# A nanobody at the strand edge of a DUF5666 domain

The starting design is a 126-residue nanobody (VHH) that lies along a strand of its target, a DUF5666 domain-containing protein from a Terriglobia bacterium. All structures and binding effects described here are inferred by computation, not observed in experiments.

Target sequence: MKTVTTLTTVFLGLAVSSFAADFKGFVQDESCSTKPAMKGDAACAKRCIDRGQKAVLVTEDGKIFKLAEQDKIKEHAGHNVTITGKLDGDTISIEKVTM

Starting nanobody: EVQLQASGGGLVQAGGSLRLSCAASGRTSSIKNTAWFRQAPGKEREFVTAITSNDVFKSYTDSVKGRFTISRDNAKNTVYLEMNSLKPEDTAVYYCATAGRILYDGPVRPDLYDYWGQGTQVTVSS

This is the structural model for those sequences.
Amino acid sequence: MKTVTTLTTVFLGLAVSSFAADFKGFVQDESCSTKPAMKGDAACAKRCIDRGQKAVLVTEDGKIFKLAEQDKIKEHAGHNVTITGKLDGDTISIEKVTM
Amino acid sequence: EVQLQASGGGLVQAGGSLRLSCAASGRTSSIKNTAWFRQAPGKEREFVTAITSNDVFKSYTDSVKGRFTISRDNAKNTVYLEMNSLKPEDTAVYYCATAGRILYDGPVRPDLYDYWGQGTQVTVSS
Repeated sequence: MKTVTTLTTVFLGLAVSSFAADFKGFVQDESCSTKPAMKGDAACAKRCIDRGQKAVLVTEDGKIFKLAEQDKIKEHAGHNVTITGKLDGDTISIEKVTM
Repeated sequence: EVQLQASGGGLVQAGGSLRLSCAASGRTSSIKNTAWFRQAPGKEREFVTAITSNDVFKSYTDSVKGRFTISRDNAKNTVYLEMNSLKPEDTAVYYCATAGRILYDGPVRPDLYDYWGQGTQVTVSS
């Protein structure tokens, strides 16, 4: 009888961060978020997001975060907010939004 | 070079509050990220909270979210940790650490921090 012992190496996937974070920024439409001249343009942000452009969070230092829950953020278009949530790559999963 | 002095620890009853301070000296303009870590006896050092130098990004481990608040005073080159609703499991030596770059993706990793303060003991009695 041949006894075959299979060693299974369990490869743990990438570590999932278990921390929450607060992100301060301006709720802007994605199309204008990369244009320095449009930074902080509330009228553009409100109009473009109302027309279906995706909202992003633009920080003071110019970092752009994607937002997973568009329905949670649309009412804040053109405003500075603090988003509490979890970061996955460059996308925030929104738990709470405060102004 | 950066020097860090952590202070404000002590003995408190469960439910109590403490404020820790991390005062920085030296090349303080190089500081982009400040974090608090803690280590209980016989355990590995664990991440507690971090703040970026521009206040854009704050992060908290889940067990302290809603109870701990990190803040900074640029005039004093000092980062504060307000600890409220303290629990016996918060008992540890608390360390502050700094990095020369903003750590949006990795504030929990001790190996990314260049400078470390001496610890300050927090003891929470039941």

Numbering is sequential along each chain and follows no antibody scheme.

The nanobody's CDR2 and adjoining framework pair with the target as neighbouring strands do in a sheet: binder V56, K58 and Y60 make backbone hydrogen bonds with target K24, D22 and A20, respectively. Between them, binder F57 rests on target A21 and F23, and binder S59 on target F19 and A21. From CDR3, P107 and V108 cover target F19, while Y104 lies against target K63 and F65 and hydrogen-bonds to target D61. Framework residues D62 and K65 form salt bridges with target K86 and E95.

Each step mutates the baseline, the best design so far. Mutations always refer to the binder and are carried forward only when the variant outranks the baseline.

## CDR2 and its CDR3 neighbours

Step 1 introduces N54R, D55A and V56I. Benchmarked against the baseline, this variant ranks lower for predicted binding. In the baseline, binder N54 grazes target E60 and D61, D55 grazes target K24, and V56 pairs with K24 while resting on target T59. Arginine might seem suited to the acidic loop, but the variant cannot be placed reliably, so no new contacts can be read.

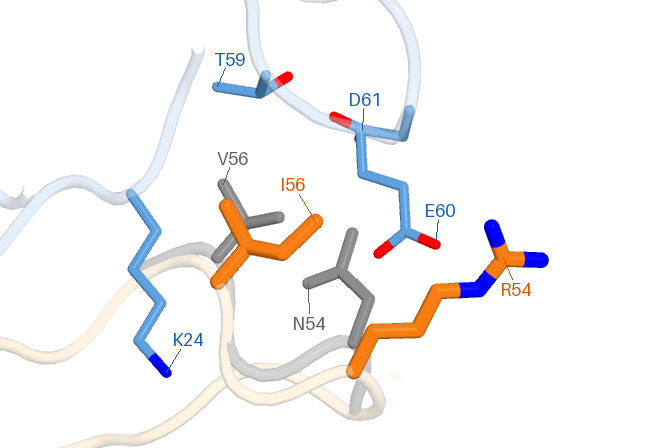
V56I and N54R, overlaid on the baseline pose near target K24, T59, E60 and D61, with old side chains gray, new ones orange and target residues blue. Only one of the repeated predictions is pictured each time, with dashes for its possible hydrogen bonds; the text follows the consensus of the predictions, so the two can differ.

In step 2, F57I, S59G and Y104V are predicted to render the binder less potent, and the binding mode becomes uncertain. The mutations remove the ring over target A21 and F23, the small side chain beside target F19, and the tyrosine reaching target D61, K63 and F65. Lost packing is a plausible cause, though it cannot be assigned to one site.

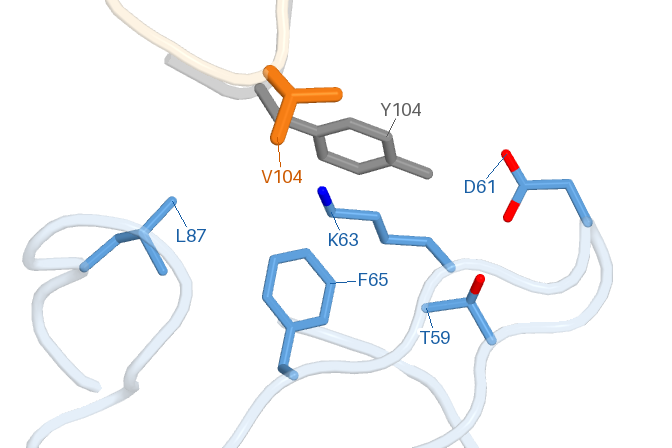
Y104V, overlaid on the baseline pose among target T59, D61, K63, F65 and L87.

Step 3 combines K58R and D105Q. Predicted binding is greatly improved, and this variant becomes the baseline. Binder R58 keeps the backbone bond to target D22, despite lying near the like charge of target K24. In CDR3, D105 has no steady contact, whereas Q105 hydrogen-bonds to the backbone of target G89. Elsewhere, binder D55 gains a salt bridge with target K24, and S59 loses contact with target A21. A longer, neutral amide may suit a loop bearing the acidic target D90 better than aspartate does, but neither mutation is tested alone.

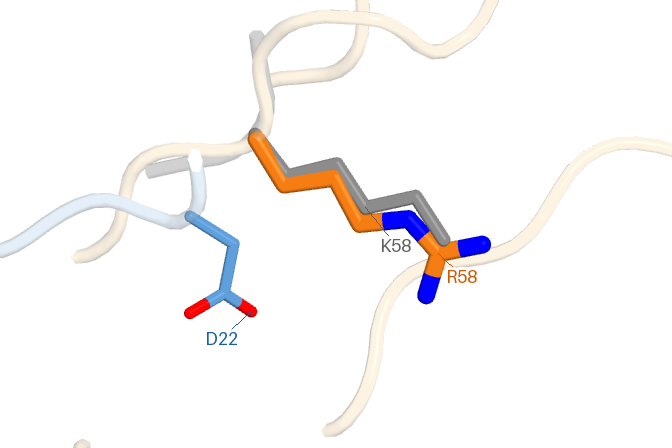
K58R beside target D22.

## The paired strand and the surface around target F19

Step 4, F57P with S59M, falls into a severely compromised class of predicted affinity. The baseline's F57 covers target A21 and F23, and its S59 touches target F19; the variant has no dependable pose. Proline restricts the backbone and may distort the paired strand, while methionine needs much more room than serine.

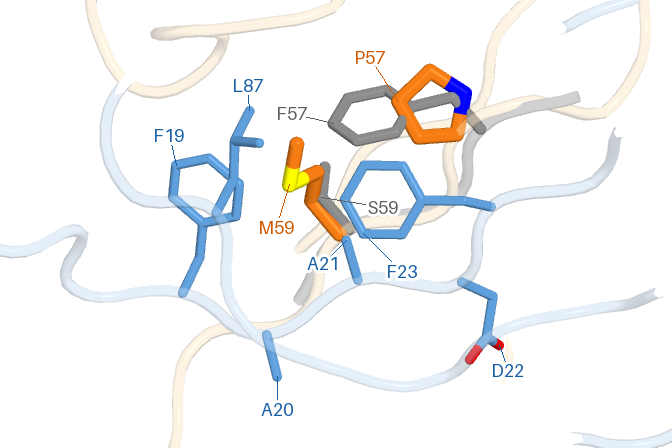
F57P and S59M, overlaid on the baseline pose beside target F19, A21 and F23.

If F57P is instead introduced with V108L, as in step 5, the computed verdict is again major impairment. The ring over target A21 and F23 is gone, the CDR3 residue on target F19 is larger, and the complex is poorly defined. Proline is common to this step and the previous one, making it the likelier cause and leaving the effect of leucine open.

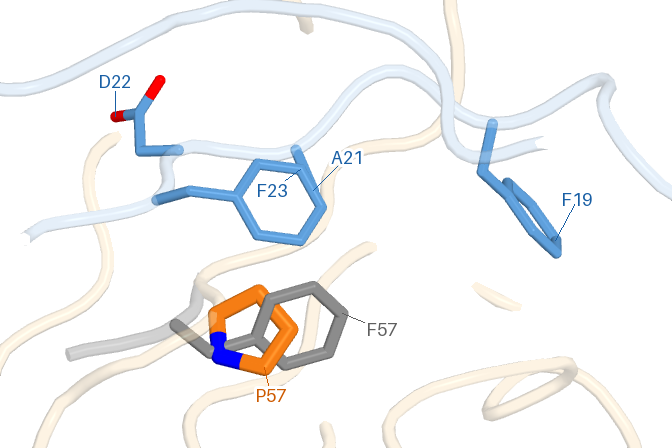
F57P facing target F19, A21, D22 and F23.

Under V56W and S59Q, in step 6, the interface is expected to become much weaker. Compact residues against target T59 and F19 give way to larger ones, and no trustworthy arrangement emerges. Backbone pairing requires close approach, which the added bulk may obstruct.

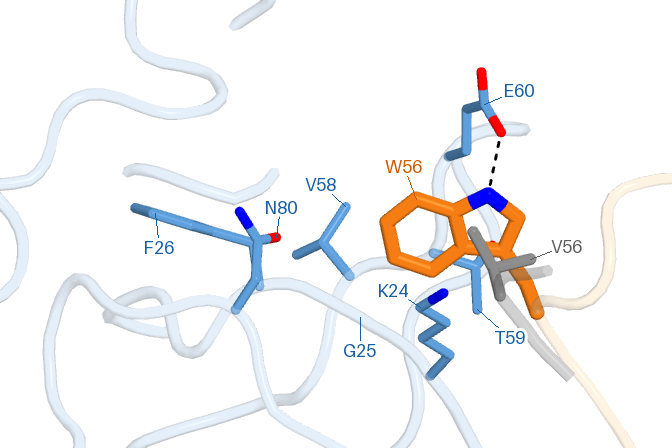
V56W near target K24, F26, T59 and E60.

Step 7 brings D55E, S59R and Y104I. The variant ranks far below the baseline for predicted binding, and its placement is unresolved. Glutamate keeps the charge that pairs with target K24 but changes its reach. Arginine puts a long, charged chain by target F19, and isoleucine cannot reproduce the tyrosine's hydrogen bond to target D61. Any of these may contribute.

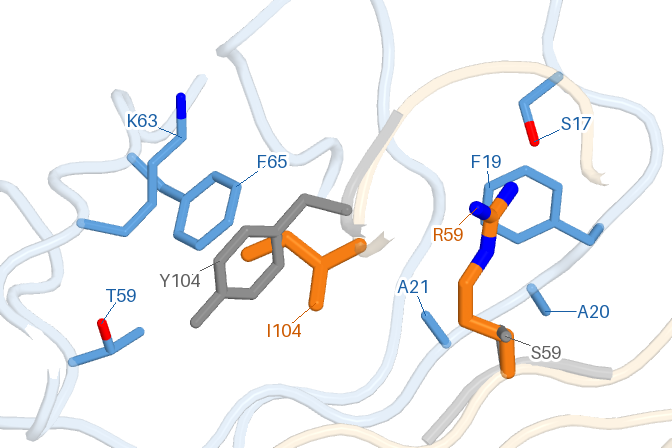
Y104I and S59R, overlaid on the baseline pose with target F19, A21, K63 and F65.

In step 8, F57H and R58H are predicted to make the binder far less potent. The old residues pack on target A21 and F23 and pair with target D22; where the new ones would sit is unclear. Histidine retains a ring at position 57, but its polarity may be a poor match for that nonpolar patch.

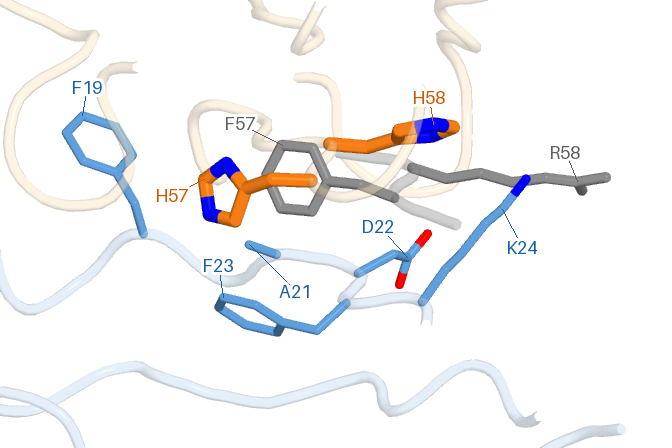
F57H and R58H along target F19, A21, D22, F23 and K24.

## CDR3 contacts and the adjoining strand

Modelled binding after step 9, R58T with Q105P, is sharply reduced, with no reliable pose. Threonine could in principle keep the backbone bond from binder position 58 to target D22. Proline, however, lacks the amide that links Q105 to target G89, and it may also reshape CDR3 immediately beside Y104.

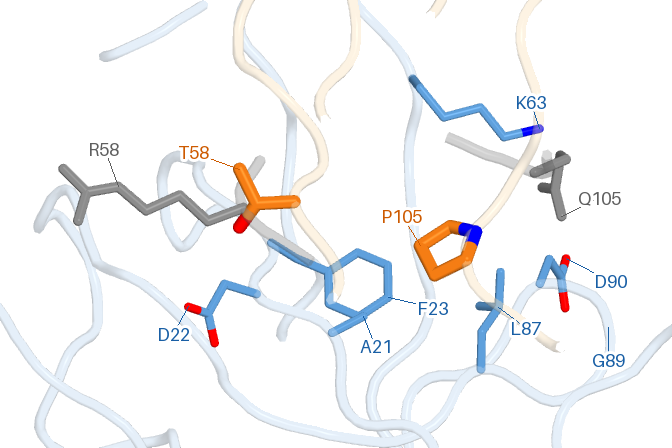
R58T and Q105P with target D22, L87, G89 and D90.

For step 10, F57L with Y104D, predicted affinity is heavily compromised and the docking is uncertain. Leucine remains hydrophobic but presents a different shape to target A21 and F23. Aspartate removes the ring lying on target K63 and F65 and could bring negative charge near its former hydrogen-bond partner, target D61.

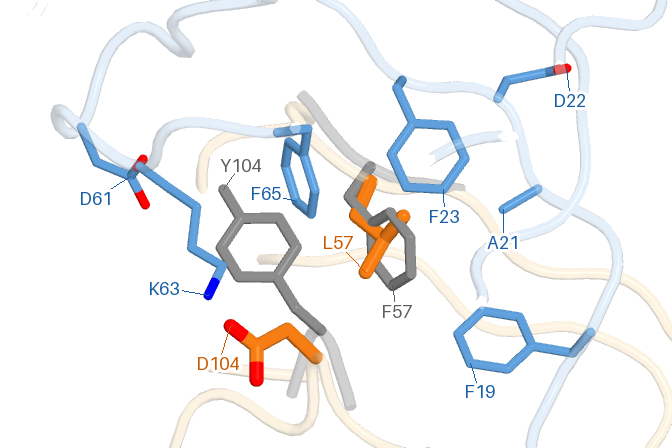
Y104D and F57L with target A21, F23, D61, K63 and F65.

If R58K and Q105A are introduced, in step 11, the prediction is severe impairment. Lysine restores the starting residue opposite target D22, and alanine removes the amide that reaches target G89. The variant has no credible pose, although the starting design pairs with the target using K58. The contacts do not fully explain so large a loss.

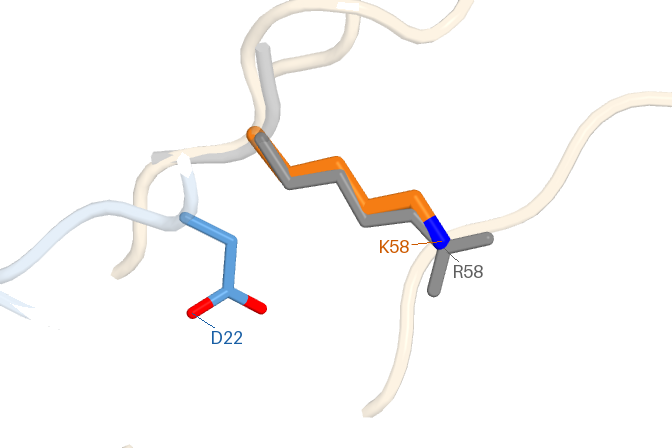
R58K beside target D22.

Under step 12's Y104P and V108A, the modelled interface becomes far weaker and loses its defined geometry. Both mutations strip side-chain surface from CDR3, one at target D61, K63 and F65, the other at target F19. Proline may disturb the loop's shape as well.

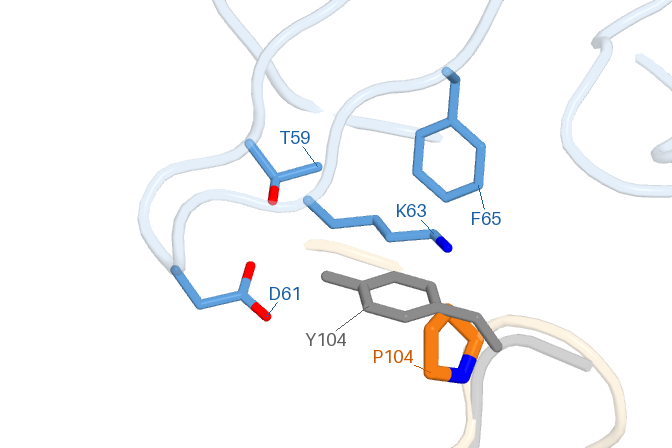
Y104P, overlaid on the baseline pose near target T59, D61, K63 and F65.

## Target F19, F23 and the G89 loop

Step 13 introduces F57M, A99S and Q105N. Benchmarked against the baseline, the variant ranks higher for predicted binding and replaces it. Binder M57 keeps the packing on target A21 and F23, so an aromatic ring is not required there; a flexible, unbranched chain may adapt well to the patch. CDR3 position 99 has no steady target contact as either alanine or serine. The shorter N105 gives up the hydrogen bond to target G89 and only brushes target L87, G89 and D90. That bond is therefore dispensable in this combination, and the contacts do not reveal the source of the gain.

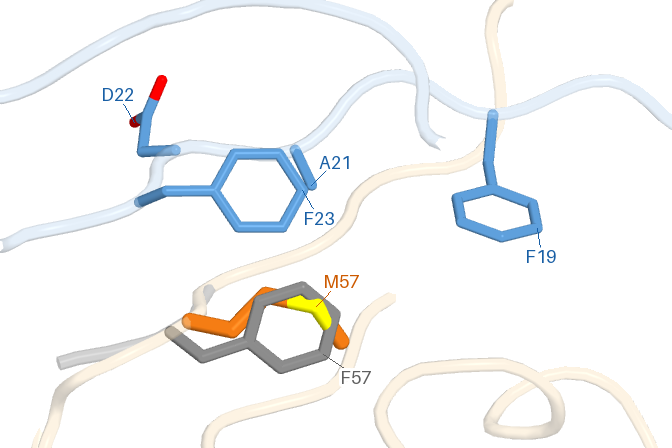
F57M against target F19, A21, D22 and F23.

In step 14, D55E, R58H and S59D are expected to leave the binder much less potent, and no convincing complex is found. The mutations alter the salt bridge to target K24 and the residue paired with target D22. They also put a charge where binder S59, in this baseline, touches target F19 and A21. Burying a carboxylate against such nonpolar groups is generally costly.

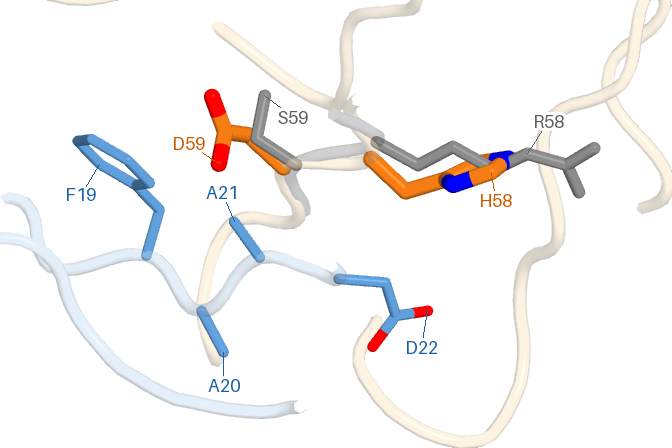
R58H and S59D, overlaid on the baseline pose along target F19, A20, A21 and D22.

Computed binding after step 15, which combines S59V, Y104D and N105H, is greatly reduced, and the variant's position is indeterminate. Valine adds a branch beside target F19 and A21, while histidine replaces a residue in only light contact with the target's G89 loop. As in step 10, aspartate removes the tyrosine's interactions with target D61, K63 and F65, a plausible shared cause.

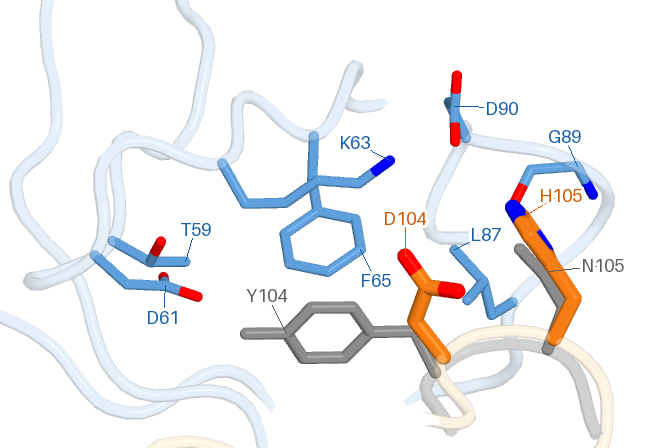
Y104D and N105H, overlaid on the baseline pose with target D61, K63, F65, G89 and D90.

For step 16, N105Q with V108L, predicted affinity is improved, and both mutations are kept. Where N105 only skims the loop, Q105 hydrogen-bonds to target D90 and the backbone of target G89. Binder L108 packs on target F19, as valine does before it. Binder Y104 gains packing on target D61, while binder K65 loses a contact with target A20. Extra reach at both mutated sites may help, though their contributions are not separated. Leucine's acceptance here also points toward proline as the problem in step 5.

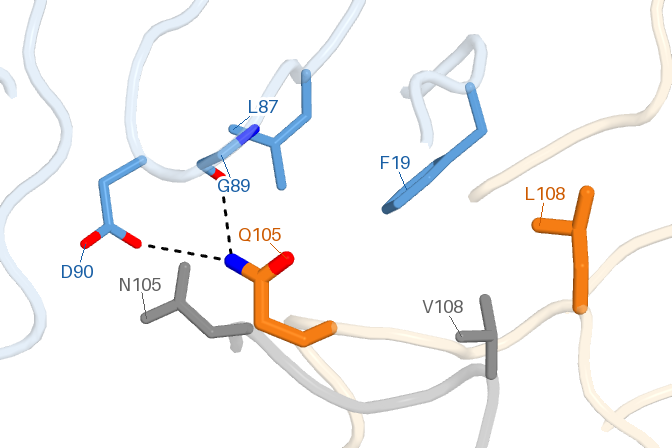
N105Q and V108L with target F19, L87, G89 and D90.

## The assembled interface

The design from step 16 is the best overall. It carries F57M, K58R, A99S, D105Q and V108L, and ranks far above the start for predicted binding, with a confidently modelled interface.

Final nanobody: EVQLQASGGGLVQAGGSLRLSCAASGRTSSIKNTAWFRQAPGKEREFVTAITSNDVMRSYTDSVKGRFTISRDNAKNTVYLEMNSLKPEDTAVYYCATSGRILYQGPLRPDLYDYWGQGTQVTVSS

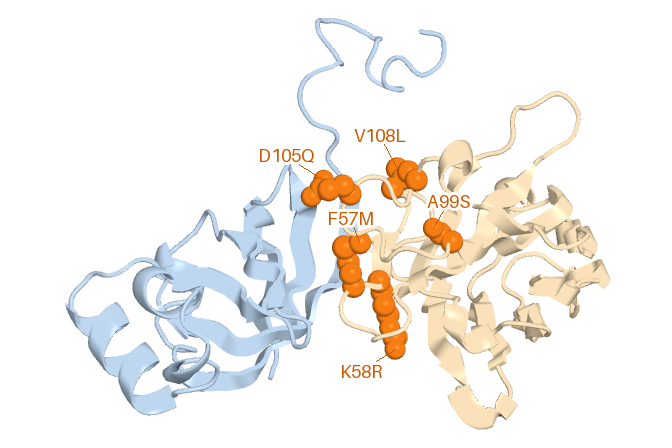
The final complex, with the target pale blue, the binder pale orange and side chains that differ from the start as orange spheres.

The predictions favor a binder that pairs its backbone with target A20, D22 and K24, through binder Y60, R58 and V56. The nonpolar face formed by target F19, A21 and F23 suits a flexible hydrophobic M57 and a small S59, with P107 and L108 covering F19 from CDR3. Binder Y104 supplies both a ring for target K63 and F65 and a hydrogen bond to target D61.

Around this core, the models favor a neutral amide at binder position 105, with glutamine reaching target G89 and D90. Binder N54 hydrogen-bonds to target D61, and binder D55 and K65 complement the charges of target K24 and E95. Arginine at binder position 58 is present in every improved design, though the contacts do not say why.

The predictions argue against proline in the paired strand or at binder positions 104 and 105, added bulk at 56, larger or charged residues at 59, and replacement of Y104. Because every step changes several residues, these preferences are inferred from combinations and remain less certain for any single mutation.